Designing a minibinder against a BrnT family toxin

The site on this bacterial BrnT family toxin posed a mixed chemical problem: hydrophobic side chains to cover, a strand edge with backbone groups available for hydrogen bonding, and charges of both signs around the rim.

The target sequence: MEFEWDEPRNELNIQKHGVSFLSAARVFDGPVFTVIENRKDYGEIRYISIGKVEVTELYVVYAVRNRRLRIISARRANRNERRKYREIFP

The 65-residue starting binder: QKTLEELLESSEDPKEAFFRFLEYVSENGEDEEDYYKYFQIFSEYREKRGGDKAFKQFIVIVIKQ

Predicted starting complex, target first:
């Protein structure tokens, strides 16, 4: 599986959230829990994964098609999301 | 054309199985009923492979609306 993204979106995501898509891709090297974000409007299914890079839990939104994982946005997980992650992966 | 079960069984790596599952859902899922069905298949696959702790690292949760 290869990762991809729109570079202008990556730059905006860094400005807005302090998280690069390159670092967000690293969540998939460890435990993640994933939900379908849903669907009614985009013409494609999107997924949300919560994972961890070093000491930081990240919230990553992406799509999967044609053997590529396209990162759409990423941010640090909030308190409730971190609590859920730690419950699933103690 | 391969079924989801066949795709998962042919995967040697839990990360690859997880990504193939997500891709399958994207290509074949039309509604929430499909998503629940596919998640159940993936969950059963993970339980079957549960002796390999690496398969416990990829958990999928379906949110009801």
């Amino acid at each position: 599986m290869e990762f991809e993204w729109d570079e202008p979106r990556n730059e905006l995501n860094i400005q807005k959230h302090g998280v690069s898509f390159l670092s967000a891709a690293r969540v998939f090297d460890g435990p993640v829990f994933t939900v379908i974000e849903n669907r009614k409007d985009y013409g494609e299914i999107r997924y949300i994964s919560i994972g961890k890079v070093e000491v930081t839990e990240l919230y990553v939104v992406y799509a999967v098609r044609n053997r590529r994982l396209r990162i759409i946005s990423a941010r640090r997980a909030n308190r409730n999301e971190r609590r859920k992650y730690r419950e699933i992966f103690p | 054309q391969k079924t989801l079960e066949e795709l998962l069984e042919s995967s040697e790596d839990p990360k690859e199985a997880f990504f193939r599952f997500l891709e399958y859902v994207s290509e074949n899922g039309e509604d929430e009923e499909d998503y629940y069905k596919y998640f159940q298949i993936f969950s059963e696959y993970r339980e079957k492979r549960g002796g390999d702790k690496a398969f416990k690292q990829f958990i999928v949760i379906v949110i009801k609306q």

All structures and binding outcomes here were computed, and none was measured in an assay.

The binder's second helix lay across target Phe28, Tyr47, Val64 and Leu69, while its short strand paired with target Val32 and Thr34. Each variant was made from the incumbent, the best design so far. Replaced residues always belong to the binder, and the residues they touch to the target.

The first variant had asparagine in place of Gln57, which touched Pro31 and paired backbones with Val32. It was predicted to bind more tightly and became the incumbent. Asn57 kept both contacts and added Gly30, while binder Phe19 reached target Phe3. The shorter amide probably fitted this loop more snugly.

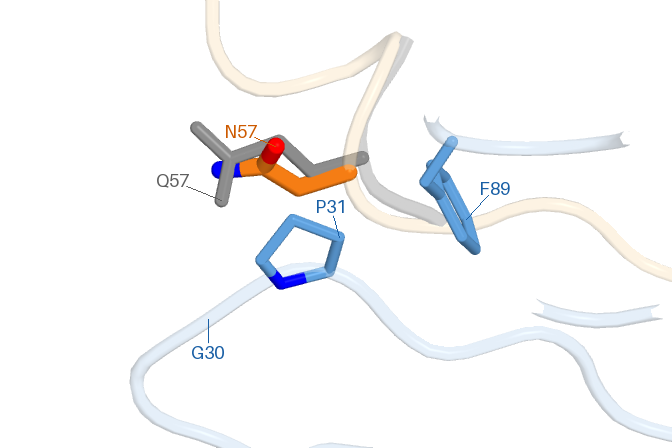
Asparagine (orange) in place of Gln57 (gray), with target Gly30, Pro31 and Phe89 (blue). These views use one predicted model apiece and draw its polar contacts as dashes; the text goes by what most predictions agree on, which may be fewer bonds.

Next came isoleucine in place of Tyr35, tyrosine in place of Phe55, lysine in place of Ile59 and alanine in place of Ile61. Tyr35 had touched Ile36 and Ile45, Ile59 had met Ile88 and Phe89, and Ile61 had covered Phe33 and Val35; Phe55 had no steady partner. The set strengthened predicted binding and was carried forward. Lys59 lay against Phe33 and Ile88, and target Ile36 gained a backbone hydrogen bond from Ala61 and packing from binder Phe21 and Val60, though it lost binder Phe39. Smaller side chains may have let the strands close up, but no replacement was isolated.

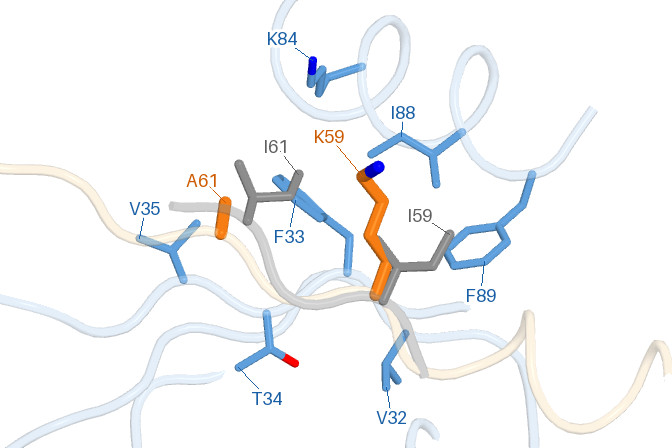
Lysine in place of Ile59 and alanine in place of Ile61, with target Phe33, Thr34, Val35 and Ile88.

Leucine in place of Ser26, which hydrogen-bonded to Tyr47 and the Val64 backbone, came with phenylalanine in place of Val62, which grazed Ile36. This variant was predicted to bind far worse and had no reliable pose. Burying leucine where a small hydroxyl had fitted was a plausible cause.

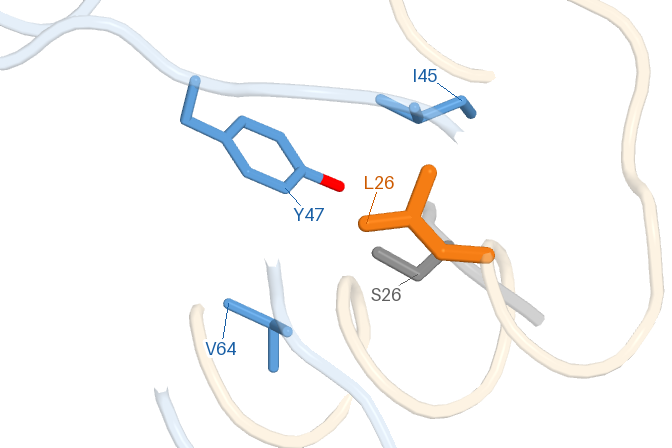
Leucine in place of Ser26, overlaid on the earlier pose, with target Ile45, Tyr47 and Val64.

Another variant put arginine in place of Lys15, alanine in place of Phe18, methionine in place of Phe19 and aspartate in place of Glu23. The first three had converged on Phe28, with Lys15 salt-bridged to Asp29, while Glu23 touched Val64 and Arg67. Carrying these, the binder was severely impaired in modelled binding. Arg15 kept the salt bridge, but Ala18 had no steady contact and Met19 left Phe28, suggesting that lost aromatic packing was costly.

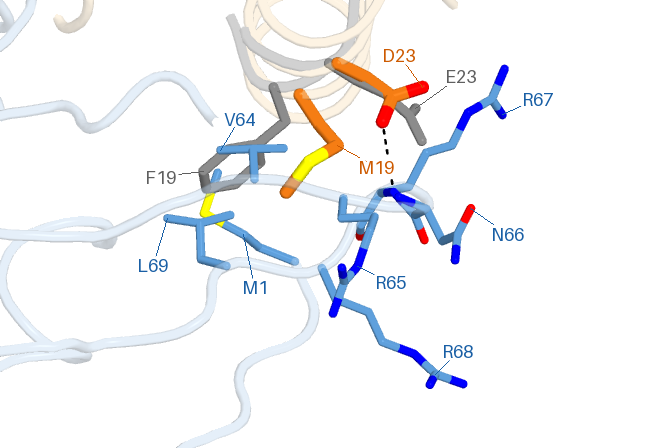
Methionine in place of Phe19 and aspartate in place of Glu23, with target Met1, Asn66, Arg67 and Leu69.

Lysine in place of Glu30, which had no steady partner, accompanied glutamine in place of Lys59, which touched Phe33 and Ile88. The pair kept predicted affinity about the same, and the incumbent stayed. Gln59 added Phe89 and retained the backbone bonds to Val32 and Thr34, which probably mattered more than charge.

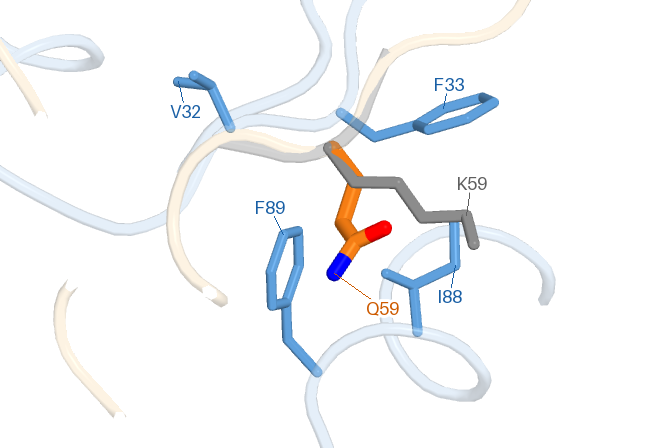
Glutamine in place of Lys59, with target Val32, Phe33, Ile88 and Phe89.

With tryptophan in place of Glu23, which lay against Val64 and hydrogen-bonded to the Arg67 backbone, the modelled complex appeared as stable as the incumbent, which was retained. Trp23 touched both residues without the hydrogen bond, so that bond seemed dispensable.

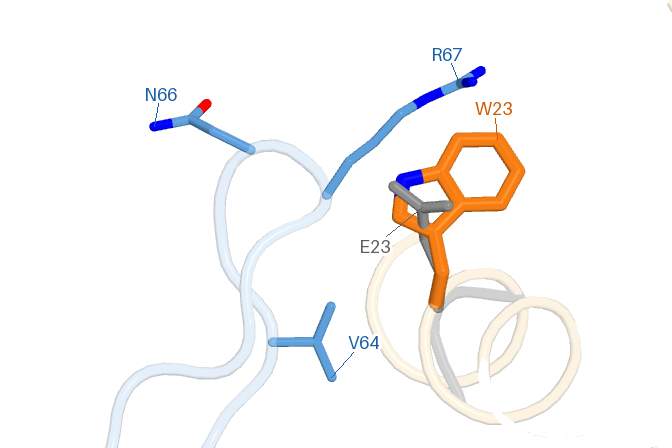
Tryptophan in place of Glu23, with target Val64, Asn66 and Arg67.

As for valine in place of that same Glu23, together with serine in place of the noncontacting Thr3, the binder was predicted to hold the target more tightly and became the incumbent. Val23 only brushed Val64 and Arg67. Binder Phe19 traded target Phe28 for Arg67, and binder Leu22 traded target Val64 for Leu69. Repacking may have helped, but tryptophan had shifted Phe19 similarly without benefit, so the contacts did not fully explain the gain.

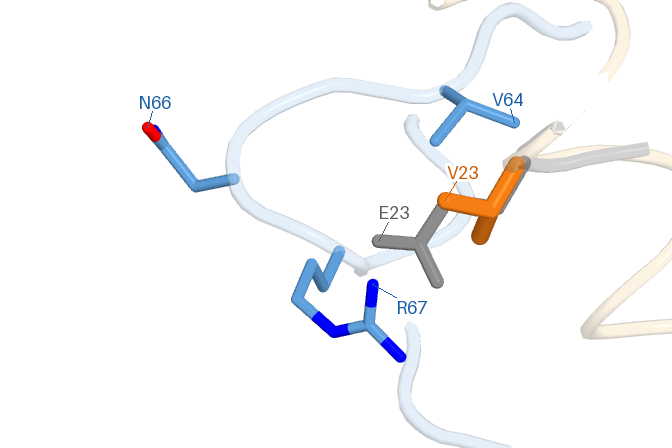
Valine in place of Glu23, with target Val64, Asn66 and Arg67.

Then came alanine in place of Phe18, methionine in place of Phe19, lysine in place of Ser26 and valine in place of Phe58. The rings had covered a surface including Met1, Phe28, Val32 and Leu69, and the serine had bonded to Tyr47. These replacements greatly weakened predicted binding. No trustworthy pose emerged, presumably because several anchors went at once.

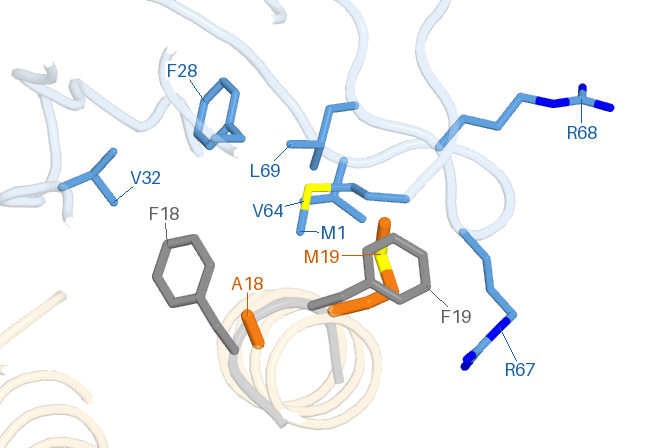
Methionine in place of Phe19 and alanine in place of Phe18, with target Met1, Phe28, Val32 and Leu69.

The next variant had alanine in place of both Ser11 and Gly29, methionine in place of Tyr45 and lysine in place of Ile63. Of these, only Gly29 had even grazed the target, at Ile45. It was predicted to bind about the same and was not kept. Lys63 gained a backbone bond to Ile36 and a salt bridge to Glu37, perhaps too exposed to water to contribute much.

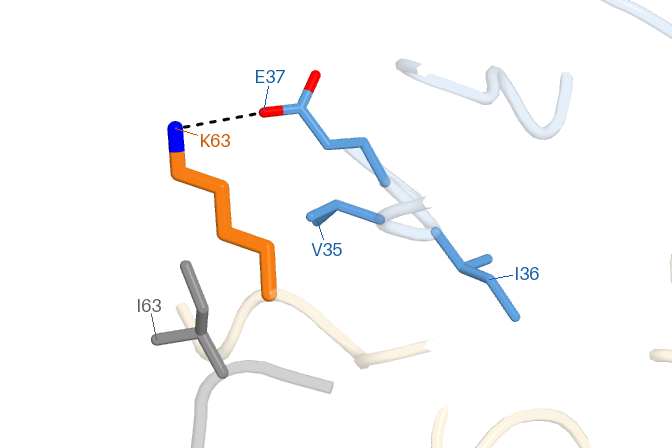
Lysine in place of Ile63, with target Val35, Ile36 and Glu37.

Tryptophan in place of Leu22 changed a residue nestled among Tyr47, Tyr62 and Leu69. Carrying it alone, the binder was greatly impaired in predicted binding and could not be placed with confidence. The indole was probably too large for the pocket.

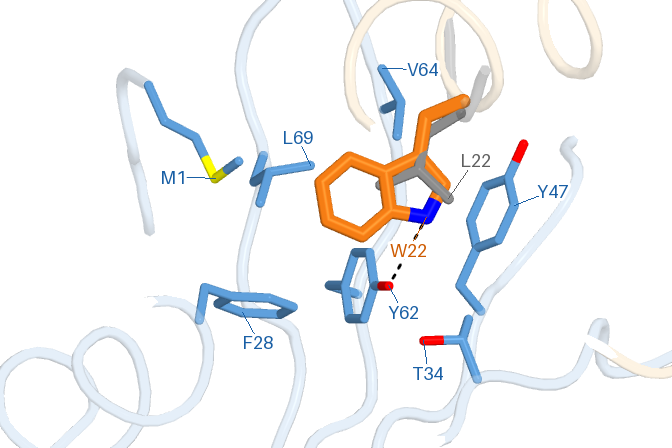
Tryptophan in place of Leu22, with target Tyr47, Tyr62, Val64 and Leu69.

Serine in place of Asp13 and lysine in place of Ile63 changed two loop residues lacking steady contacts. They left computed affinity essentially unchanged and were not adopted. Lys63 again bonded to Ile36 and Glu37, suggesting that these polar contacts only repaid the cost of shedding water.

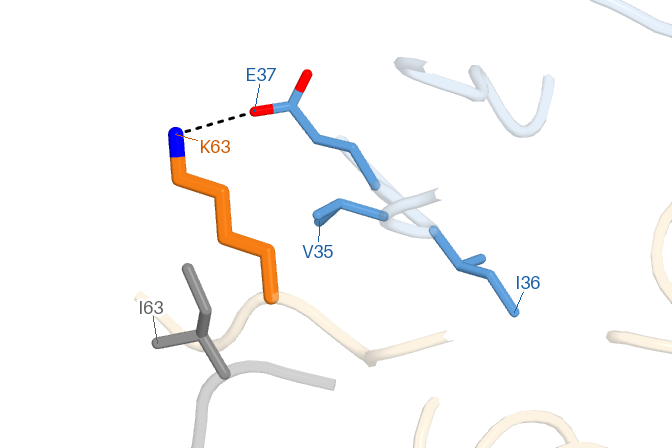
Lysine in place of Ile63, beside target Val35, Ile36 and Glu37.

Arginine in place of Glu27 came with valine in place of Ile35, methionine in place of Phe39 and alanine in place of Val60. Glu27 had brushed Arg67, Ile35 and Phe39 had shared Ile36, and Val60 had skimmed Phe33 and Thr34. The modelled complex appeared less stable than the incumbent. Arg27 sat near target Arg67, Val35 lost Ile45 and Met39 lost Ile36, so repulsion and thinner packing could both have contributed.

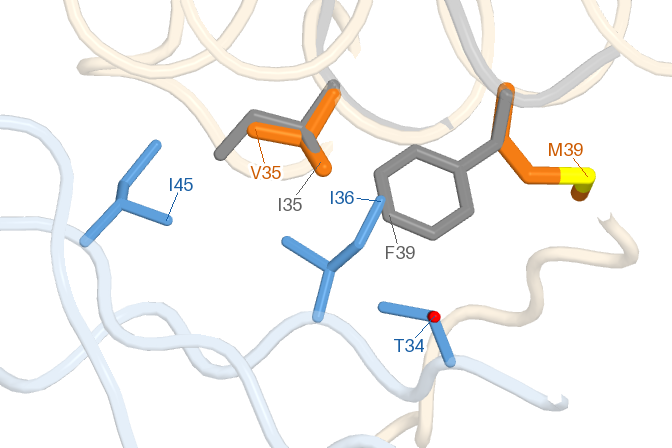
Valine in place of Ile35 and methionine in place of Phe39, with target Thr34, Ile36 and Ile45.

As for proline in place of Ser26, the partner of Tyr47, and methionine in place of Phe58, which rested on Val32, predicted binding was looser. Pro26 touched Ile45 but made no hydrogen bonds to Tyr47, and Met58 made only glancing contacts. Either loss could have been responsible.

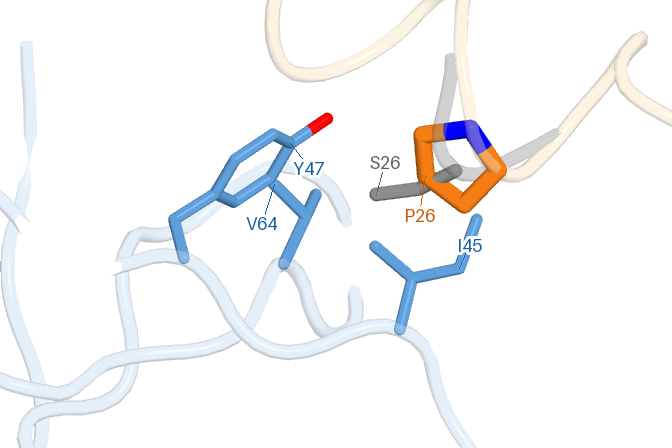
Proline in place of Ser26, with target Ile45, Tyr47 and Val64.

Aspartate in place of Glu32, which just reached Arg39, left predicted binding about the same and was not kept. The shorter acid lost that contact, which had probably been worth little.

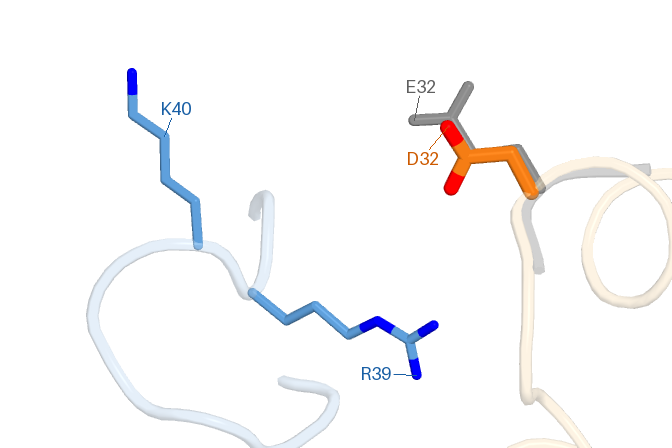
Aspartate in place of Glu32, with target Arg39 and Lys40.

Another variant combined valine in place of Ser26, alanine in place of Arg46, isoleucine in place of Asn57 and glutamine in place of Val60. Ser26 had bonded to Tyr47 and Asn57 to Val32, while Arg46 grazed Phe89 and Val60 grazed Phe33 and Thr34. It was predicted to bind far worse. The pose shifted, those hydrogen bonds vanished, and binder Lys59 lost its backbone bond to target Thr34, suggesting that helix and strand had both loosened.

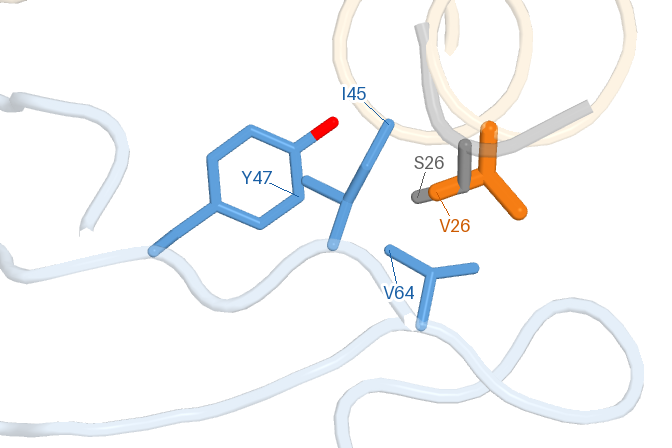
Valine in place of Ser26, with target Ile45, Tyr47 and Val64.

Arginine in place of Lys15 and aspartate in place of Phe18 came with leucine in place of both Asn57 and Phe58. Between them, the old residues had engaged Met1, Phe28, Asp29, Pro31, Val32 and Thr34. Carrying these replacements, the binder was severely impaired in predicted binding, with no dependable pose. A carboxylate facing a hydrophobic patch near target Asp29 was a likely contributor.

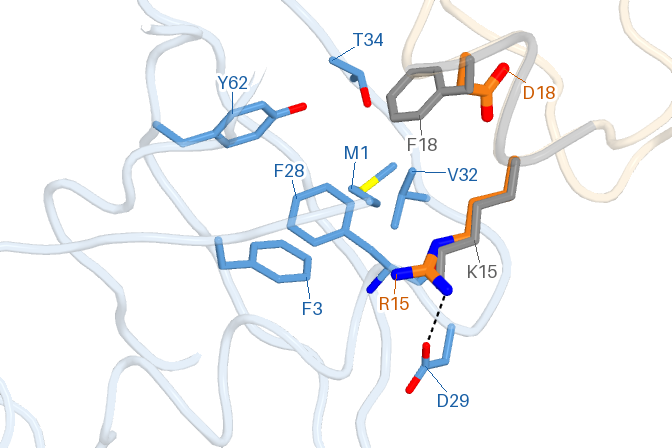
Arginine in place of Lys15 and aspartate in place of Phe18, with target Phe28, Asp29, Val32 and Thr34.

The best design overall carried Ser3, Val23, Ile35, Tyr55, Asn57, Lys59 and Ala61. It was predicted to bind far better than the start, with a confidently modelled interface.

Its sequence: QKSLEELLESSEDPKEAFFRFLVYVSENGEDEEDIYKYFQIFSEYREKRGGDKAYKNFKVAVIKQ

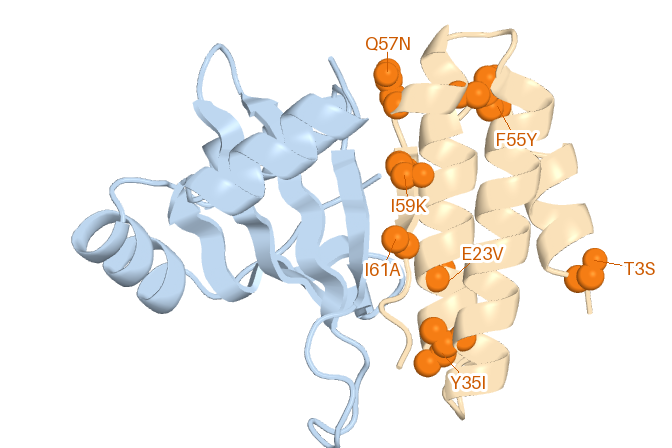
The final complex, with the target pale blue, the binder pale orange and side chains that differ from the start as orange spheres.

The predictions favored a hydrophobic helix beside a paired strand. On the binder's helix, that meant aromatic rings at 18 and 19, a leucine-sized residue at 22, a small hydroxyl at 26 for target Tyr47, and a cation at 15 for target Asp29. Of these, only position 22 was tested alone. Position 23 accepted valine or tryptophan, while binder Ile35 and Phe39 covered target Ile36. Along the target's strand edge, the predictions favored asparagine at binder position 57, phenylalanine at 58 and intact backbone pairing at 59 and 61, where lysine and alanine sufficed. Extra salt bridges at the rim brought no evident gain. They disfavored variants that crowded position 22, stripped the ring from 18, replaced Ser26, broke the strand pairing or placed a positive charge beside target Arg67 while thinning the hydrophobic packing.